# Side-chain swaps in an antibody against a bacterial transposase

The target was a bacterial IS3/IS911 family transposase, possibly just one domain of it: MGEAKRKTYAAAFKAKVALEAIRGVKTVNEIGQEHGVHPVQVGQWKKEILEHAGTLFETKRGRETCG

The starting antibody Fv, with heavy and light chains each numbered sequentially, was: VH: EVQLVESGGGVVQPGGSLRLSCAASGFTFSDYDMHWVRQAPGKGLEWVSVILVPIGSTYYADSVKGRFSISRDDSKNSLYLQMNSLRTEDTALYYCAKEAGLGYGPSSDTFNVLDVWGQGTTVTVSS VL: QSVLTQPPSASGTPGQRVTISCSGSSSDVGDFRANWYQQLPGTAPKLLIYSNSNRPSGVPDRFSGSKSGTSASLAISGLQSEDEADYYCAAADNMGYLVFGGGTKLTVL

Structure prediction before any mutation:
């Protein structure tokens, strides 16, 4: 084994998992078991989407280049 | 003969720092998520922190967030807990514990299941 | 935060069956996957039951677990004096963090 095993998740996969958690049909623990993702990570991805959801609806003014 | 042995406990004043170590043997340490759990004298078990493999993502109980830092060194089969800004309510016996299943791979019903515990190391925070 | 509620004590006589409850709320724990730990006096906790009803190797079959909704039970049949210990349930909360119940002190009379 030349390198340590790495586990990274594609952004689309994280978003899918977080949206499943937000829908509330399955719990964070059920989702974690089904996807082989630690429940603390599922919970974190849910939190990140909820906290940053507003950025999807920000006006272009907020993204203008200043000087 | 899976074993976890904690060390580094002691007596410190409030505001002080202490670093706990946990030496692991008898299993492939780098494959498992690891936890710290504490037990104040005469009280119940309180979860403190987890470090996930392989990336090393860390999570903490609210009571210690911002003051404690969990880490691991897979080449030394060792888990650590750096404790800063210690308070009297941090006085406890500190256990390291191993999750039962591999920290990676397909679905598992062993997340947050702690199958091996050390004997603990005592931290006393008093003036 | 006490998201898991256990009775503080339980008792029984040798040979009896004793149960220890562990209750969570649906807002805090959802699909309940309870684990149970035994802590003999002066020792580290030992895993007795995981995922509600699974016994790890070396745990006698007189220990059993079950769940209903957000409530779990540990049952000890054929109670023995060496079963006198503290018993903790544990589960993940609705954010995936590990939480322990307050513990139940079992006395064998």

All structures and binding effects described here were predicted by computation, not measured in a laboratory.

## Heavy p.Pro54Tyr

Heavy Pro54, in CDR-H2, lay against target Arg6 and Lys7. Introduced into the binder, p.Pro54Tyr severely compromised predicted affinity. No reliable bound arrangement emerged, so the cause was uncertain, though the bulky ring may not have fitted. The starting design remained the reference, the best so far.

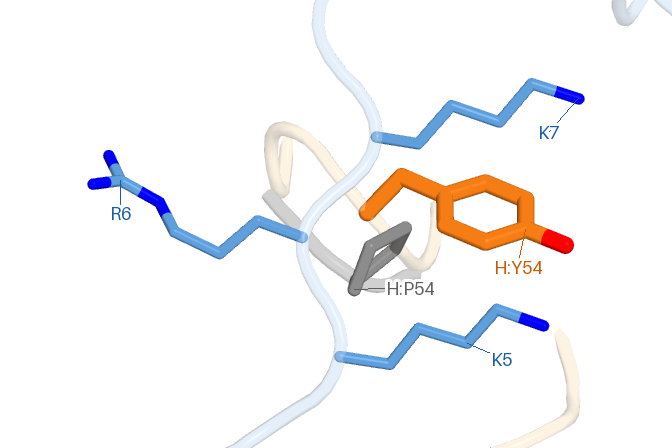
Heavy p.Pro54Tyr overlaid on the earlier pose near target Lys5, Arg6 and Lys7, with the old side chain gray, the new one orange and target residues blue. Each close-up shows one of several predicted models, with close polar atoms joined by dashes; the text goes by what most predictions agree on, which may be fewer bonds.

## Heavy p.Pro54Asp + p.Phe111Tyr

This candidate changed the same proline along with heavy Phe111, which rested on target Gly36 through Pro39 from CDR-H3. The binder with both swaps was predicted to outbind the reference, and replaced it.

Asp54 hydrogen-bonded to target Gln41. Tyr111 packed against target Gln33 and Val37 through Pro39, and hydrogen-bonded to the backbone of Gly36 and Val37. Tyrosine offers phenylalanine's ring plus a hydroxyl, which plausibly suited that exposed backbone, but neither swap could be credited alone.

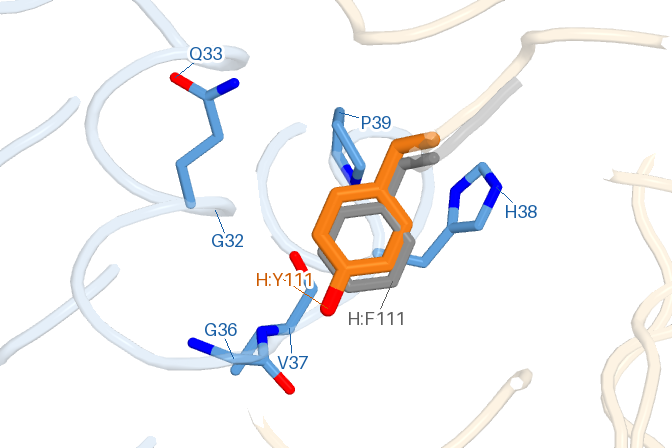
Heavy p.Phe111Tyr beside target Gly32, Gln33 and Gly36 through Pro39.

## Heavy p.Ile55Val + p.Ser108Ala

Heavy Ile55 leaned on target Arg6, while heavy Ser108 grazed target Gln33. The predicted binding verdict was steady, and the reference stood. Val55 only brushed target Arg6, Lys7 and Thr8, and Ala108 made no lasting contact, suggesting that neither original side chain had contributed much.

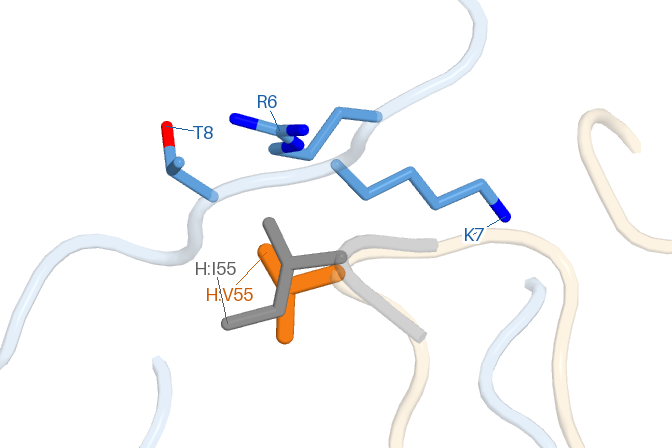
Heavy p.Ile55Val beside target Arg6, Lys7 and Thr8.

## Heavy p.Gly103Trp + light p.Gly96Val

Heavy Gly103 had no persistent target contact, and light Gly96, in CDR-L3, skimmed target Val28, Pro39 and Val40. The pair's effect on predicted binding was strongly detrimental, and it was dropped. The complex could not be placed with confidence. Glycine fits tight spaces and unusual turns, so either replacement might have disturbed its loop.

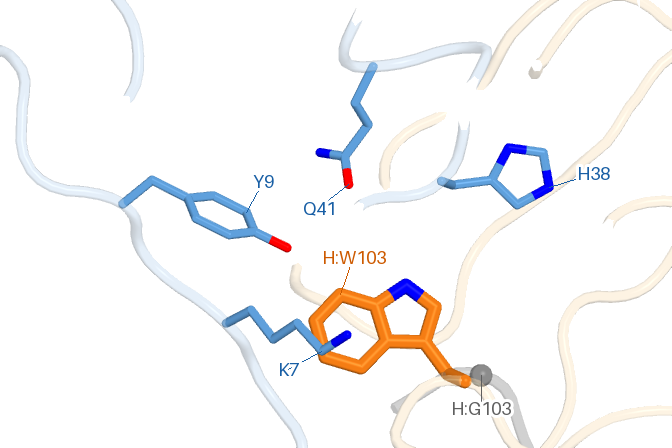
Heavy p.Gly103Trp overlaid on the earlier pose near target Lys7, Tyr9, His38 and Gln41.

## Heavy p.Glu99Tyr + p.Tyr104Gln

In CDR-H3, heavy Glu99 hydrogen-bonded to target His38, and heavy Tyr104 lay against target Lys5. Judged against the reference, these swaps conferred greatly diminished predicted binding and were discarded. No dependable pose was found. Losing the histidine's acidic partner or the aromatic surface against the lysine could each have mattered.

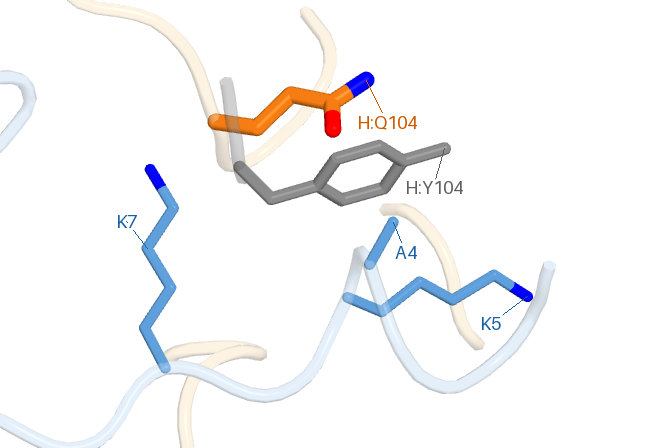
Heavy p.Tyr104Gln near target Ala4, Lys5 and Lys7.

## Heavy p.Asn112Tyr

Heavy Asn112 made only glancing contact with target His38. With tyrosine introduced there, predicted affinity was conserved, and the reference stayed.

Tyr112 packed on His38, and heavy Val50 met target Val40. Light Asn94 and Met95 reached target Lys46, while Met95 left target Gly43. The added contacts brought no evident net benefit.

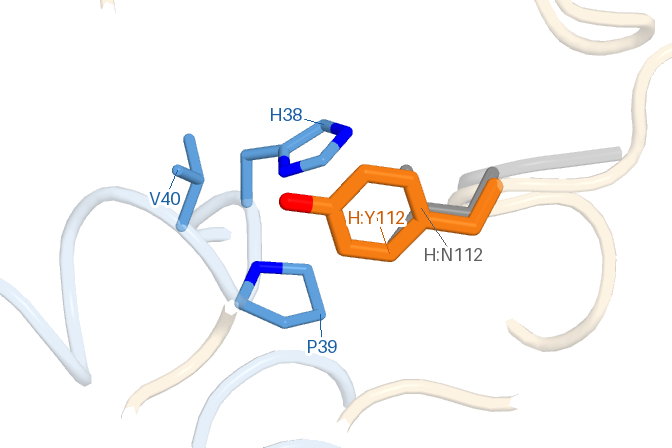
Heavy p.Asn112Tyr beside target His38, Pro39 and Val40.

## Heavy p.Asp54Ser + light p.Gly96Thr

Heavy Asp54 held a hydrogen bond to target Gln41, and light Gly96 sat at the fringe of target Val28, Pro39 and Val40. The binder with both swaps was predicted to underperform the reference badly and was set aside. Without a trustworthy pose, loss of the acid could not be separated from loss of the glycine.

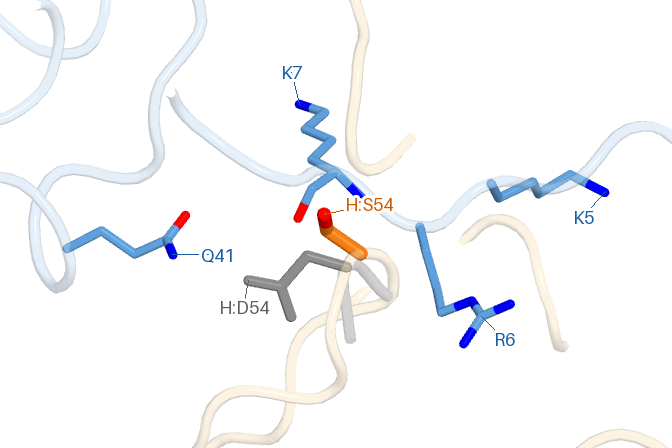
Heavy p.Asp54Ser overlaid on the earlier pose near target Lys5, Arg6, Lys7 and Gln41.

## Heavy p.Ile55Glu

Heavy Ile55 still rested on target Arg6. For glutamate in its place, the predicted binding verdict was an improvement, and this candidate became the reference.

Glu55 formed a salt bridge with target Lys14, packed on Thr8 and Tyr9, and hydrogen-bonded to the Tyr9 backbone, while its own backbone paired with that of Lys7. Nearby, heavy Asp54 gained a hydrogen bond to the Lys7 backbone and packing on Tyr9, and heavy Ser57 bonded to target Gln41. A long acidic side chain apparently anchored CDR-H2 along this basic stretch in a way isoleucine and valine could not.

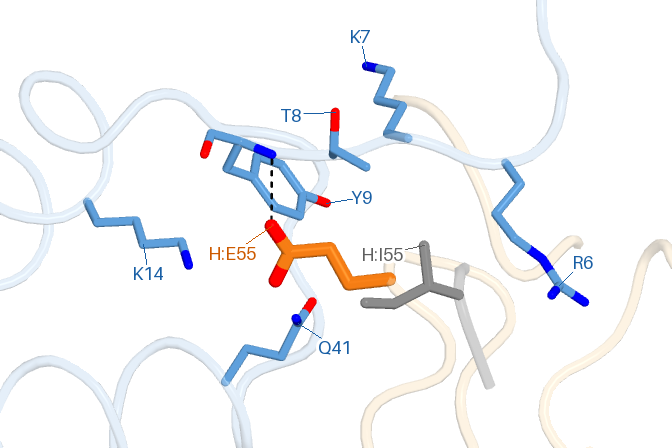
Heavy p.Ile55Glu with target Arg6 through Tyr9, Lys14 and Gln41.

## Light p.Asp31Ser + p.Gly96Met

Light Asp31, in CDR-L1, touched target Thr27 and the like-charged Glu30. Light Gly96 grazed target Val28, Asn29, Pro39 and Val40. The effect of these swaps on computed binding was highly detrimental, so neither was kept.

The pose shifted, leaving Ser31 against target Asn29 and Met96 just brushing Val40. Heavy Tyr111 lost its bond to the target Val37 backbone, and light Met95 left target Gly43. Any relief of charge repulsion may have been outweighed by bulk at position 96.

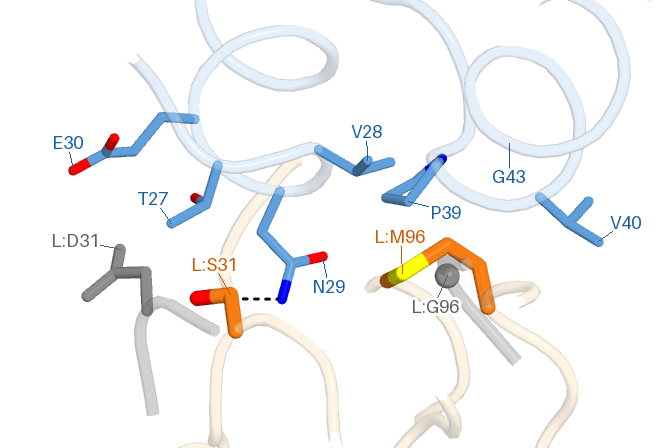
Light p.Asp31Ser + p.Gly96Met with target Thr27 through Glu30, Pro39, Val40 and Gly43.

## Light p.Gly96Thr

Here light Gly96, with the same faint contacts, was changed alone. Judged against the reference, threonine conferred sharply diminished predicted binding and was rejected.

The pose moved, and Thr96 had no stable contact. Heavy Leu52 left target His38 and heavy Asp54 left target Lys7, although Asp54 found the target Tyr9 backbone and heavy Tyr32 reached target Glu3. Glycine's small size or flexibility probably allowed proper seating, which could also explain the earlier paired swaps involving this position.

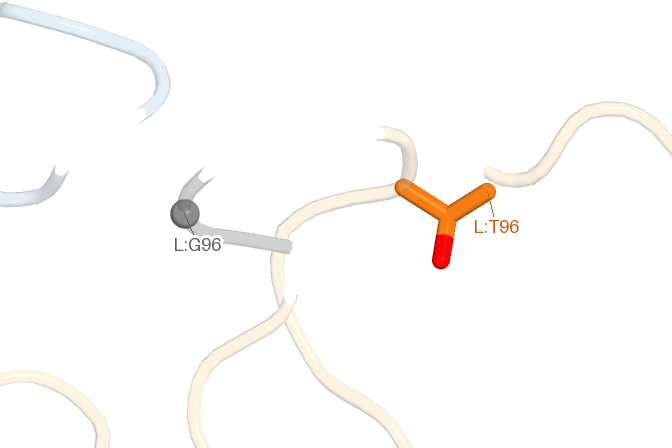
Light p.Gly96Thr, with the old binder overlaid on the new pose and no target residue close enough to draw.

## Light p.Asn94Phe

Light Asn94 only skimmed target Val28. Introduced into the binder, phenylalanine left predicted affinity conserved and was not adopted. The ring made similarly faint contact, while light Asp31 slipped off target Thr27. This position seemed too peripheral to reward a hydrophobic side chain.

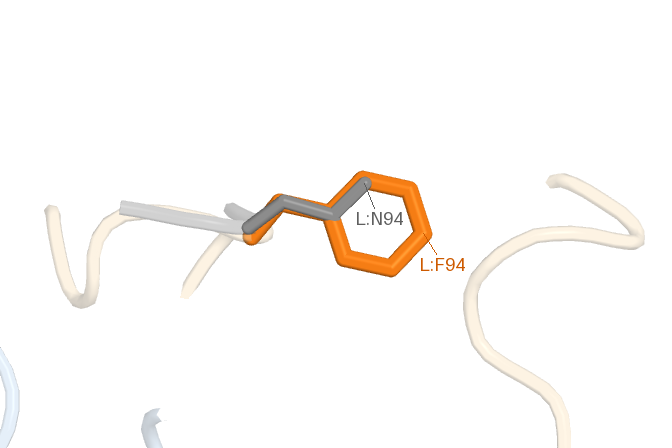
Light p.Asn94Phe, with no target residue close enough to draw.

## Heavy p.Gly56Met

Heavy Gly56, in CDR-H2, brushed target Arg6. The binder with methionine there was predicted to match the reference, which was retained. Met56 also did little more than brush Arg6. Unlike light position 96, this site apparently had room for a side chain but little for it to grip.

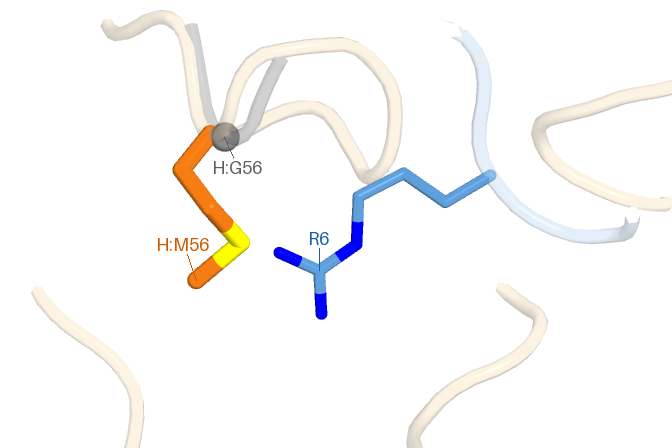
Heavy p.Gly56Met near target Arg6.

## Heavy p.Ser57Asn

Heavy Ser57 hydrogen-bonded to target Gln41. The computed binding verdict for asparagine was steady, so serine stayed. Asn57 kept the bond, and heavy Leu52 added packing on target Val40. Either small polar side chain seemed able to partner the glutamine.

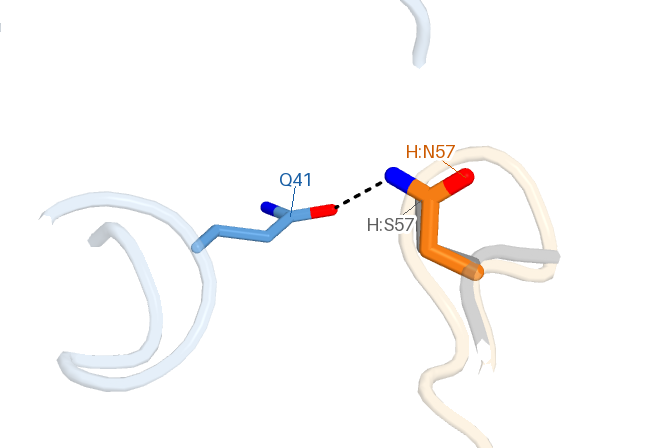
Heavy p.Ser57Asn beside target Gln41.

## Heavy p.Asp54Glu

Heavy Asp54 packed on target Lys7 and Tyr9, hydrogen-bonding to the backbone of the former and to the latter. The effect of glutamate on predicted binding was neutral, and aspartate remained.

Glu54 kept the packing and the Tyr9 bond but lost the Lys7 backbone bond, while heavy Leu52 gained contact with target Val40. The shared acidic group may have mattered more than its exact reach.

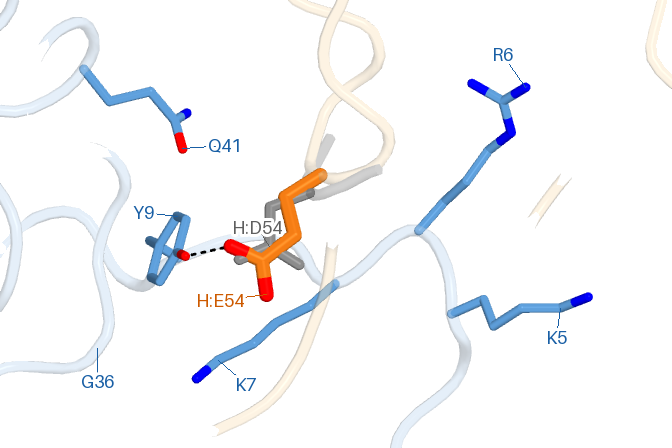
Heavy p.Asp54Glu among target Lys5, Arg6, Lys7, Tyr9, Gly36 and Gln41.

## Heavy p.Leu102Asp

Heavy Leu102, in CDR-H3, had no consistent contact with the target. Judged against the reference, aspartate conferred improved predicted binding, and the swap was carried forward.

Asp102 made no consistent contact either. Target Gln33 gained packing from heavy Asp109 and lost a hydrogen bond from light Arg33. These contacts did not explain the gain, which might have come indirectly from loop shape or overall charge.

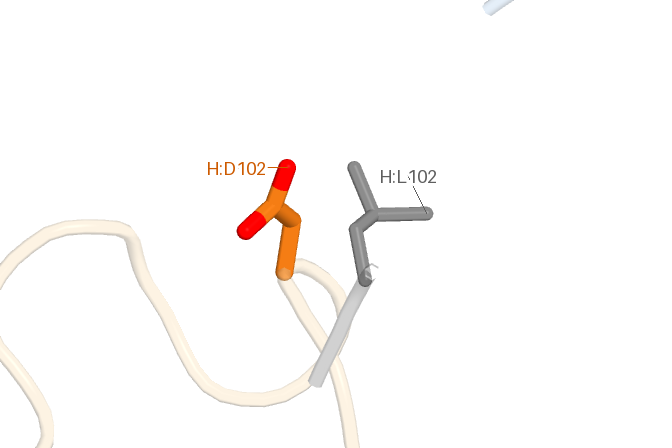
Heavy p.Leu102Asp, with the old binder overlaid on the new pose and no target residue close enough to draw.

## Heavy p.Glu55Trp

Heavy Glu55 lay along target Lys7, Thr8 and Tyr9 and formed the salt bridge to Lys14. Introduced in its place, tryptophan heavily compromised predicted affinity, so glutamate stayed.

Trp55 retained only the packing on Thr8. Heavy Asp54 lost its hydrogen bonds to target Lys7 and Tyr9, and heavy Val53 left target Arg6, although heavy Tyr111 gained contact with target Gln33. A large neutral ring could not replace the carboxylate and probably unsettled its neighbors.

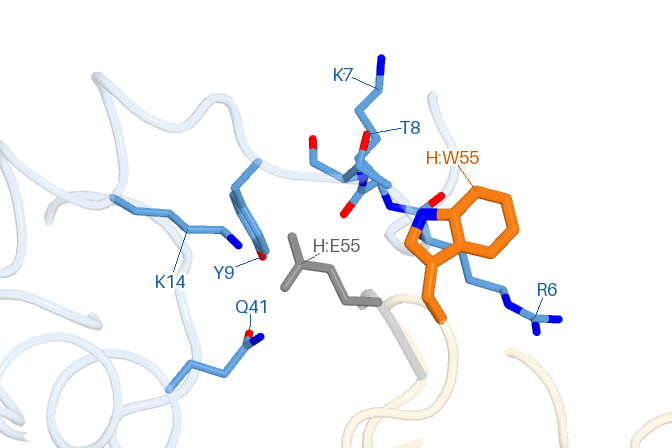
Heavy p.Glu55Trp with target Arg6 through Tyr9, Lys14 and Gln41.

## Heavy p.Ser107Gln

Heavy Ser107 grazed target Gln33. The binder with glutamine there was predicted to match the reference, and the swap was not kept. Gln107 had no lasting contact, suggesting that this part of CDR-H3 contributed little directly.

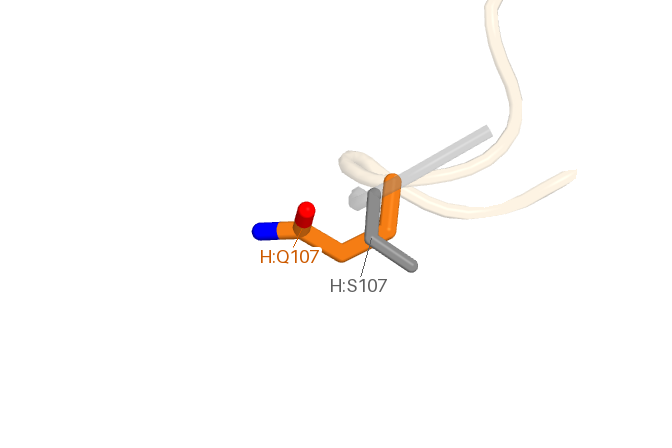
Heavy p.Ser107Gln, with no target residue close enough to draw.

## What the target favored

The best design overall carried heavy p.Pro54Asp + p.Ile55Glu + p.Leu102Asp + p.Phe111Tyr. It was predicted to bind far better than the starting antibody, through a confidently modelled interface.

Its sequence was: VH: EVQLVESGGGVVQPGGSLRLSCAASGFTFSDYDMHWVRQAPGKGLEWVSVILVDEGSTYYADSVKGRFSISRDDSKNSLYLQMNSLRTEDTALYYCAKEAGDGYGPSSDTYNVLDVWGQGTTVTVSS VL: QSVLTQPPSASGTPGQRVTISCSGSSSDVGDFRANWYQQLPGTAPKLLIYSNSNRPSGVPDRFSGSKSGTSASLAISGLQSEDEADYYCAAADNMGYLVFGGGTKLTVL

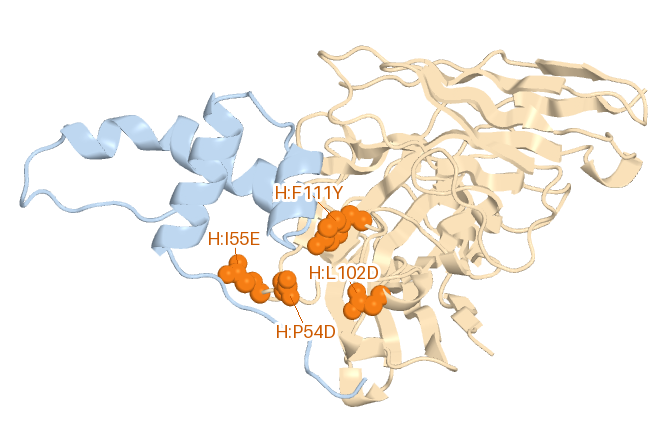
The whole final complex, with the target pale blue, the binder pale orange and side chains differing from the start shown as orange spheres.

The predictions favored acidic CDR-H2 residues against target Lys7 through Tyr9 and Lys14. Glutamate at heavy 55 had the clearest support, while either acid served at heavy 54. Aspartate at heavy 102 also helped, without steady contact.

Around target Gly36 through Gln44, the models favored packing combined with hydrogen bonds. Heavy Tyr111 bonded to the target backbone, though its swap was never tested alone, and heavy Glu99 partnered target His38. Heavy Leu52, heavy Tyr59 and light Tyr97 covered target Val40, and light Met95 met target Gly43, but these were never varied. Like-charge pairings remained between light Asp31 and target Glu30, and between heavy Lys65 and target Lys47, with no evidence that removing them would help.

The predictions argued against large aromatics at heavy 54 and 55, and offered no gain from larger side chains at heavy 56, 57, 107 and 112 or light 94. They favored keeping glycine at light 96: it scarcely touched the target, yet every candidate that replaced it was predicted to bind far worse.